# Side-chain swaps in a minibinder against a Marinospirillum DUF1289 protein

The target is a DUF1289 domain-containing protein from Marinospirillum. Its binding site combines loops and helical segments, offering exposed backbone, aromatic rings and a few charges.

Target sequence: MNAGHYKPLACKMLAANCLAEILFMKSPCVGFCSTTFGDPVCRGCKRTTDEVDRWNRMSPAQQNQVWKRLWRNAETLVKDYVLITDQALLRKQLKRFGVRHHPRAPAEAWVIDLLRAGSEKIDSLEAYGLKKTAKAQHLSPAALYNQLNQRLIQACSP

Starting binder, 65 residues: QSFIKEIRKRIWKVKKSEVDRRVRHFLSQDHFGSYEAYLIQKELLKEMFKKNGLSKEFEKAMKKF

This is the structural model for those sequences.
């Protein structure tokens, strides 16, 4: 891993992620919301426009139902692309590089967080406790994420 | 950056009647708890309304909500 290449980004990511964690991860928002610009499902967090609009008026139970749906979709779709071979290593690397992740989420959701933050810069998924599935062997991490993300968006479309 | 480029490429048609709703939706978000994220998205939204001749409506709505 080229730690020097990530140092300025990791410092900014760590600071931003620390602030978000201090603020108790108020929502699934990841910093850019395409529902603002007319998308029916956010390309970042995968909430629908209605879910984004109503989030602050939802009860904790209602917010949890949204989290659970996002996590079920991650569990279903990530497995088509990525085998999680060492969950503890994945979590350690997320913390090391300051990648924001929900601590109670399944590891598949953490894979999405990692790939969103770093898929264009990741040389080896094995360094993160991950391995491509046979289906995904031909995809770079960036191409893998782009394809996975499209499917996550489609799974949330009404 | 990729997100910003993608949004700027869109053919953006927004009616005057939609301005308040879109601004309210934008302002309802937590923006990752980040003022920088808020500002970046605000400028992008401002640019999109400007392309539709709705700059005054955008600024009015931003003050209203």
């Amino acid at each position: 891993m080229n730690a020097g290449h990530y140092k300025p980004l990791a410092c900014k990511m760590l600071a931003a992620n620390c602030l978000a964690e201090i603020l108790f991860m108020k929502s699934p928002c990841v910093g850019f919301c395409s529902t603002t610009f007319g998308d029916p499902v956010c390309r970042g967090c995968k909430r629908t426009t209605d879910e984004v609009d109503r989030w602050n008026r939802m009860s904790p139970a209602q917010q949890n139902q949204v989290w659970k749906r996002l996590w079920r979709n991650a569990e279903t779709l990530v497995k088509d692309y990525v085998l999680i071979t060492d969950q503890a290593l994945l979590r350690k690397q997320l913390k090391r590089f300051g990648v924001r992740h929900h601590p109670r989420a399944p590891a598949e959701a953490w894979v999405i967080d990692l790939l969103r933050a770093g898929s264009e810069k990741i040389d080896s998924l094995e360094a993160y406790g991950l391995k491509k599935t046979a289906k995904a062997q031909h995809l770079s991490p960036a191409a893998l994420y782009n394809q996975l993300n499209q499917r996550l968006i489609q799974a949330c479309s009404p | 950056q990729s997100f910003i480029k993608e949004i700027r490429k869109r053919i953006w048609k927004v009616k005057k009647s939609e301005v308040d709703r879109r601004v309210r939706h934008f302002l309802s978000q937590d923006h990752f708890g980040s003022y920088e994220a808020y500002l970046i998205q605000k400028e992008l939204l401002k640019e999109m309304f400007k392309k539709n001749g709705l700059s005054k409506e955008f600024e009015k709505a931003m003050k209203k909500f």

The site centers on target S27 through D39, with target R43, T49, V52, D53 and N56 alongside. All structures and outcomes here come from comparing computed models, and none is measured. Each mutant is built on and compared with the baseline, meaning the best design so far. Swaps are always in the binder, and target residues are labeled as such.

## F32G

Mutant F32G has enhanced predicted binding. The binder's loop phenylalanine rests against target C29, V30, G31 and R100, which glycine hardly reaches, and binder H25 also stops packing against target T35. Since contact is lost, the benefit may come from relieved crowding or a backbone shape that glycine adopts more easily. F32G joins the baseline.

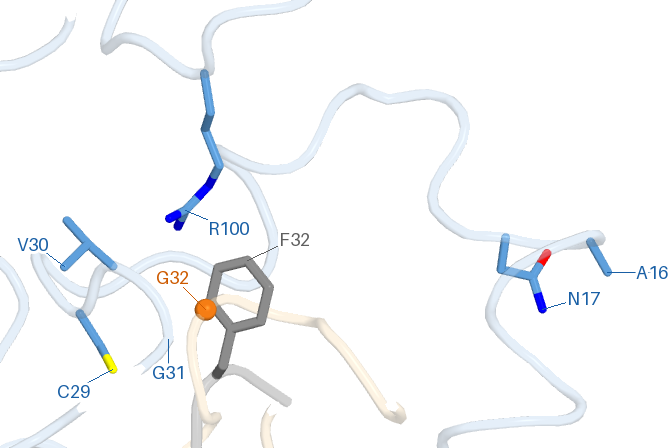
F32G near target C29, V30, G31 and R100, with the old side chain gray, the new residue orange and target residues blue. Dashes in these pictures mark polar contacts in a single prediction; the text counts only contacts that most of the models share.

## G32K

G32K likely disfavors complex formation. Lysine restores contact with target V30 and G31, and binder H25 settles against target T35 again. Both phenylalanine and lysine touch more and fare worse than glycine, which suggests that this loop needs room or flexibility. Glycine stays.

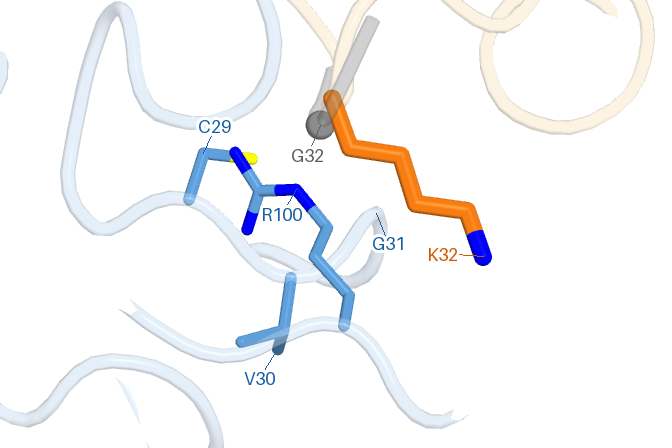
G32K beside target C29, V30, G31 and R100.

## A37H

According to the prediction, A37H makes the binder no better or worse at holding the target. Alanine in helix 3 touches target G31, and histidine extends to target F32 too. Binder H25 gains packing with target T35, while binder D30 loses its hydrogen bond to the target S27 backbone. These changes may cancel, and the baseline stands.

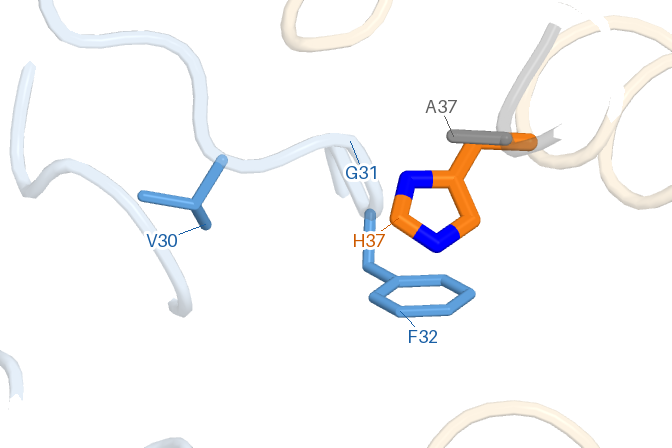
A37H with target V30, G31 and F32.

## R22D

If I had to sum up the prediction for R22D in a word, it'd be neutral. This helix 2 arginine only grazes target T36, F37 and G38, and aspartate makes no lasting contact. Binder M48 picks up target F37. Position 22 seems too peripheral for this charge reversal to matter, and the swap is dropped.

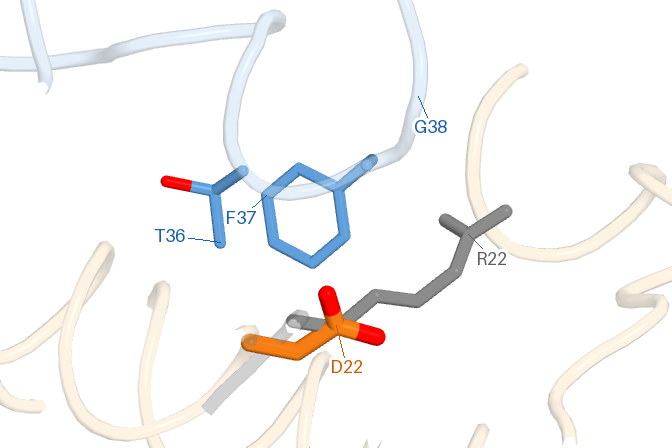
R22D near target T36, F37 and G38.

## R10D

If R10D is introduced, binding is expected to weaken. The loop arginine hydrogen-bonds to the target F37 backbone and forms a salt bridge with target D39, despite lying near the positive target R43. Aspartate pairs with target R43 instead, and the binder shifts. The new bridge apparently cannot replace what arginine supplies, so R10 stays.

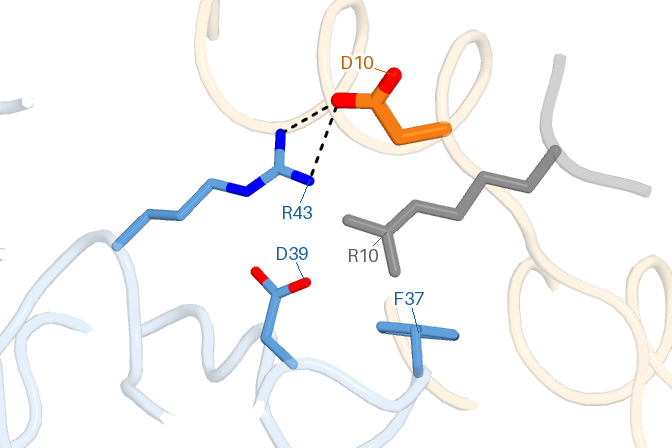
R10D with target F37, D39 and R43.

## Y35F

With Y35F in place, the modelled binder plausibly binds the target the same. Neither ring at this helix 3 position keeps a consistent contact with the target in this comparison, so removing the hydroxyl probably costs little. The baseline keeps tyrosine.

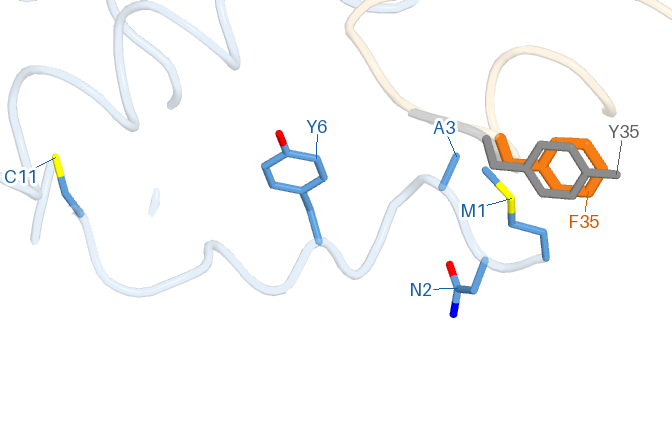
Y35F near target M1, N2, A3, Y6 and C11.

## R10K+F26I+H31F

Mutant R10K+F26I+H31F has diminished predicted binding. Lysine keeps the salt bridge to target D39 but loses the backbone hydrogen bond to target F37. In helix 2, isoleucine only skims target T36, where phenylalanine sits snugly. The new loop phenylalanine turns a glancing contact with target G31 into packing, and the binder repositions. Either loss could matter, but no swap is isolated and none is kept.

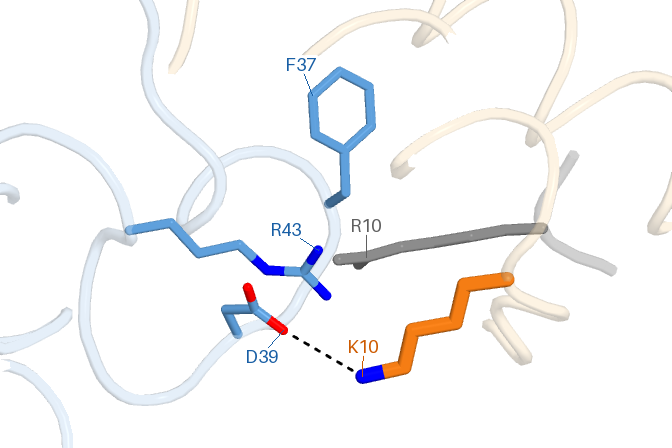
R10K with target F37, D39 and R43.

## I7M+S28N+A37N

I7M+S28N+A37N likely leaves predicted complex formation unaffected. Methionine in helix 1 covers target F37 as isoleucine does. Position 28 in helix 2 bonds to target N56 through the binder's backbone, so that link survives a new side chain. Asparagine 37 adds target F32 to alanine's contact with target G31, while binder D30 loses its bond to the target S27 backbone. The baseline is unchanged.

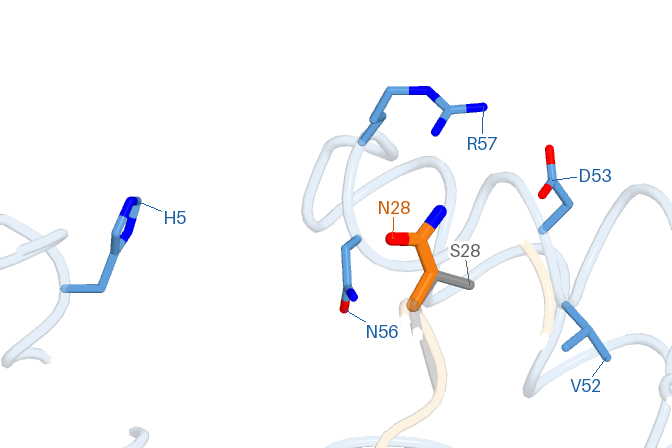
S28N near target V52, D53, N56 and R57.

## F3L+Q29L+M62W

According to the prediction, F3L+Q29L+M62W makes the binder far worse at holding the target. Loop residue Q29 fits against target C33 and V52 and hydrogen-bonds to target T36, whereas leucine retains only the cysteine contact. Leucine 3 in helix 1 keeps target F32 but trades target S34 for R43. Position 62 in helix 4 goes from no stable contact to brushing target H5. I suspect the lost glutamine amide, though the effects cannot be separated. All are discarded.

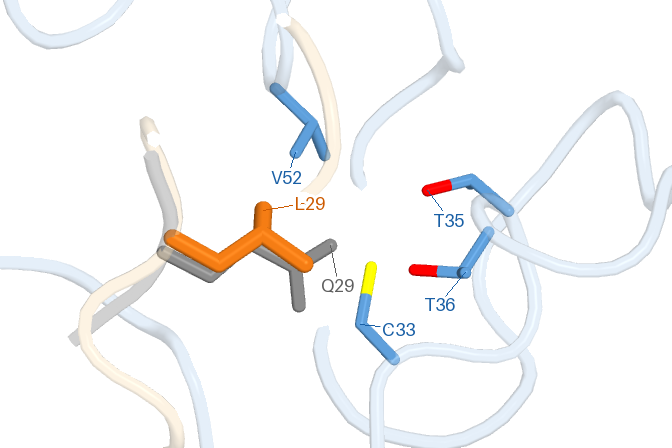
Q29L with target C33, T35, T36 and V52.

## Q41R

My short summary of the prediction for Q41R is much worse. Glutamine in helix 3 lies against target F32 and hydrogen-bonds to the backbone of target G31 and C33. Arginine bonds to the backbone of target G31 and F32 and touches target F32 and C33. The contacts alone don't explain the drop, but partly burying a bulky, charged group could. The swap is rejected.

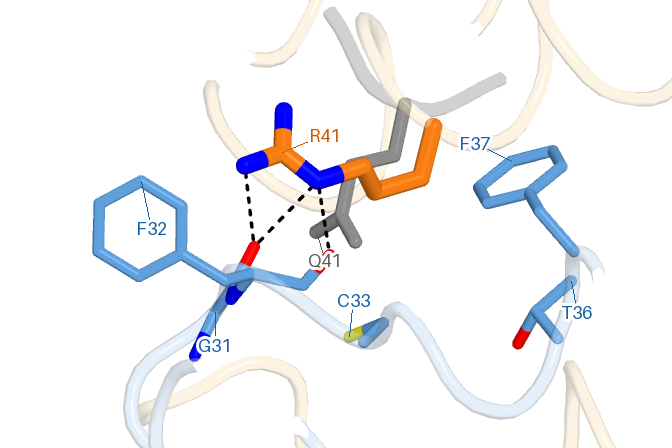
Q41R among target G31, F32, C33, T36 and F37.

## Q41M

If Q41M is introduced, binding is predicted to improve. Methionine gives up glutamine's backbone hydrogen bonds and nestles among target F32, C33, T36 and F37. Nearby, binder A37 moves its contact from target G31 to target F32. A flexible, nonpolar chain probably suits this aromatic patch because it fills space without the cost of stripping water from a polar group. Q41M is carried forward.

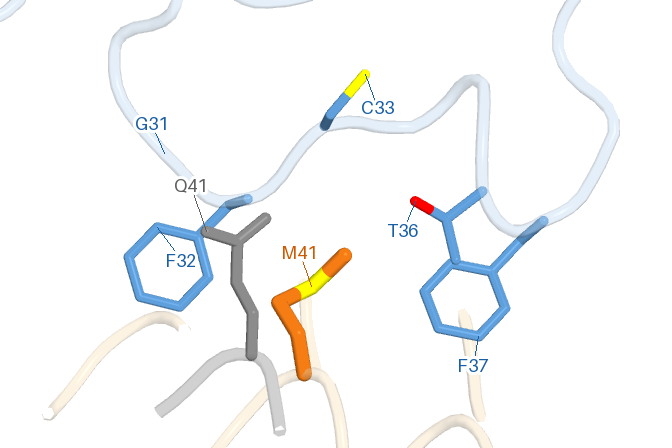
Q41M among target G31, F32, C33, T36 and F37.

## E6V

With E6V in place, the binder is predicted to bind about the same. Glutamate in helix 1 forms a salt bridge with target R43, which valine scarcely reaches. Ion pairs open to water often contribute little net energy, and that may apply here. E6 remains.

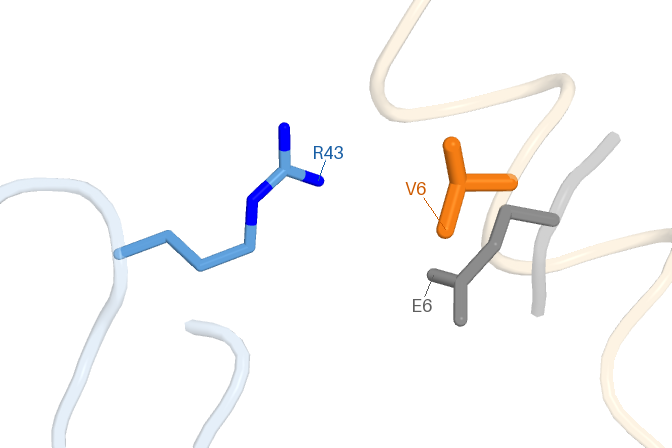
E6V beside target R43.

## K9G+A37N+F49L

Mutant K9G+A37N+F49L shows enhanced binding in the model. Positions 9 in helix 1 and 49 in helix 3 have no persistent target contact before or after, and asparagine 37 touches target F32 as alanine does. The new feature is a hydrogen bond from binder W12 to the target F37 backbone. Glycine might let the adjoining loop settle differently, but no single swap can take the credit. All three enter the baseline.

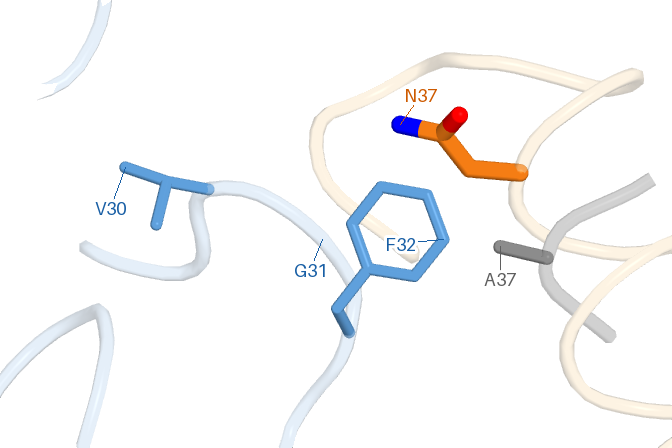
A37N with target V30, G31 and F32.

## H25T+I40W+L44I

H25T+I40W+L44I is predicted to disfavor complex formation. Histidine in helix 2 hydrogen-bonds to target T35 and spans target T35, T49, V52 and D53. Threonine reaches only the last two, bonding to the aspartate. In helix 3, positions 40 and 44 keep their respective partners, target F32 and F37. Binder F26 loses its packing with target T36, and binder Q29 its hydrogen bond there. These losses may outweigh a new salt bridge from binder R21 to target D53. The set is dropped, with no single culprit established.

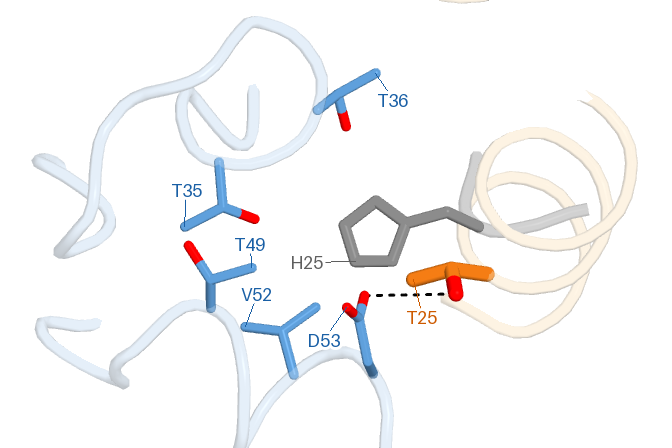
H25T with target T35, T36, T49, V52 and D53.

## Q29R

According to the prediction, Q29R makes the binder much worse at holding the target. Arginine still touches target V52 and bonds to its backbone, but abandons target C33 and T36. Binder F26 also lets go of target T36, and binder S28 of target N56. Together with the leucine mutant, this suggests that glutamine's size and neutral amide both suit the spot. Q29 stays.

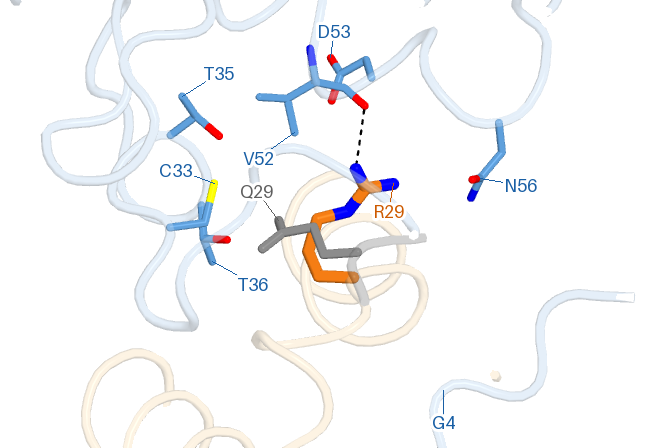
Q29R near target C33, T36, V52 and N56.

## F26Y

Summed up briefly, the computed result for F26Y is far worse. Both rings lie against target T36, but with tyrosine the binder sits differently. Binder F3 and W12 lose their hold on target F37, although binder I11 gains contact there, and binder E6 approaches the like-charged target D39. The added hydroxyl may not fit the original arrangement. Phenylalanine is retained.

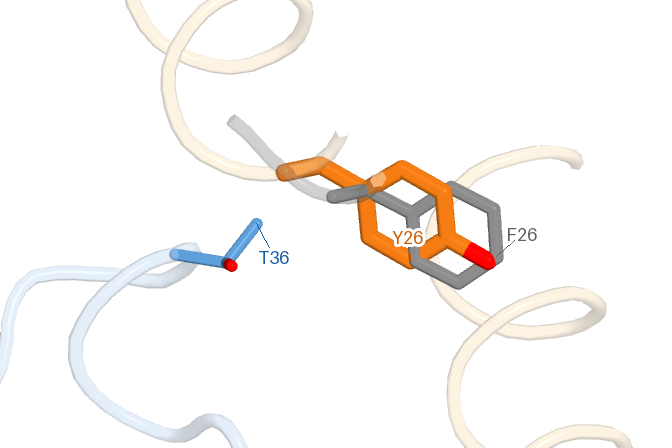
F26Y beside target T36.

## H31L+M41H+F65E

If H31L+M41H+F65E is introduced, binding is expected to weaken sharply. Histidine 41 keeps target F32 and F37 and bonds to the target C33 backbone, but lacks methionine's contact with target T36. Loop position 31 stays at the fringe, and terminal position 65 has no regular partner either way. A polar ring at 41 is my suspect, given how glutamine and arginine compare with methionine, but it isn't tested alone. The baseline stands.

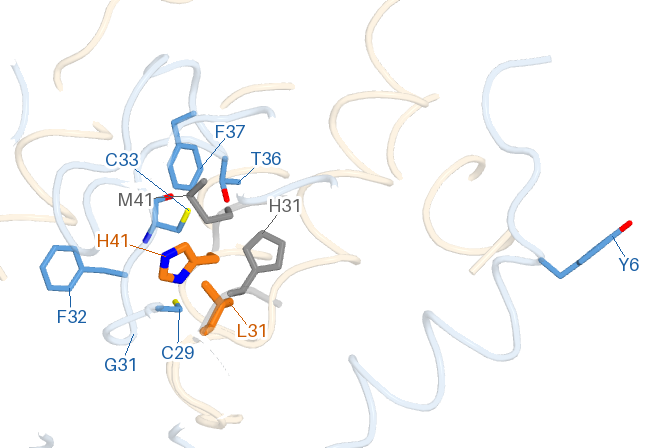
M41H and H31L near target C29, G31, F32, C33, T36 and F37.

## N37K

With N37K in place, the modelled binder plausibly binds much worse. Lysine keeps asparagine's contact with target F32, adds target G31 and bonds to the target V30 backbone. However, the binder moves, and its F3 and W12 come away from target F37. Since alanine, histidine and asparagine are tolerated here, lysine's length or charge may drive the move. N37 stays.

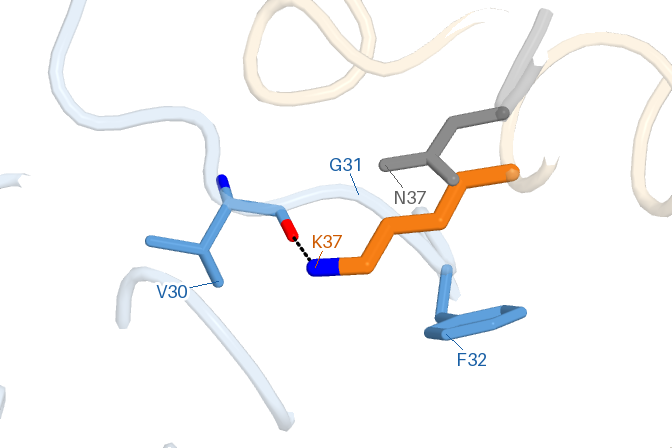
N37K with target V30, G31 and F32.

## The resulting design: K9G+F32G+A37N+Q41M+F49L

The best design overall is: QSFIKEIRGRIWKVKKSEVDRRVRHFLSQDHGGSYENYLIMKELLKEMLKKNGLSKEFEKAMKKF

It is predicted to bind far better than the starting design, and its interface is modelled with confidence.

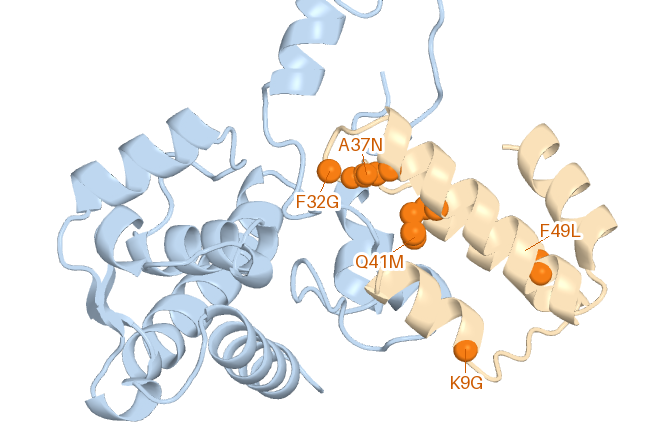
The whole final complex, with the target pale blue, the binder pale orange and side chains that differ from the start as orange spheres.

## What this target wants from a binder

The predictions favor nonpolar cover over target F32, T36 and F37. Binder M41 touches all three, supported by binder F3, I7, W12, F26, I40, L44, L45 and M48. Methionine is preferred over the polar residues tried at 41, phenylalanine over tyrosine at 26, and glycine over either larger residue at 32.

Around that patch, they favor keeping binder Q29 for its hydrogen bond to target T36, and binder R10 for its links to target D39 and the target F37 backbone. Binder H25 also looks worth keeping, though that evidence comes from a combined mutant. Binder positions 6, 22 and 35 tolerate the swaps tried.

The models argue against long, positive side chains at binder positions 29, 32, 37 and 41, and against aspartate at 10. Judge any new contact by what happens across the whole interface, because a local gain can come with a shift that breaks contacts with target T36 or F37.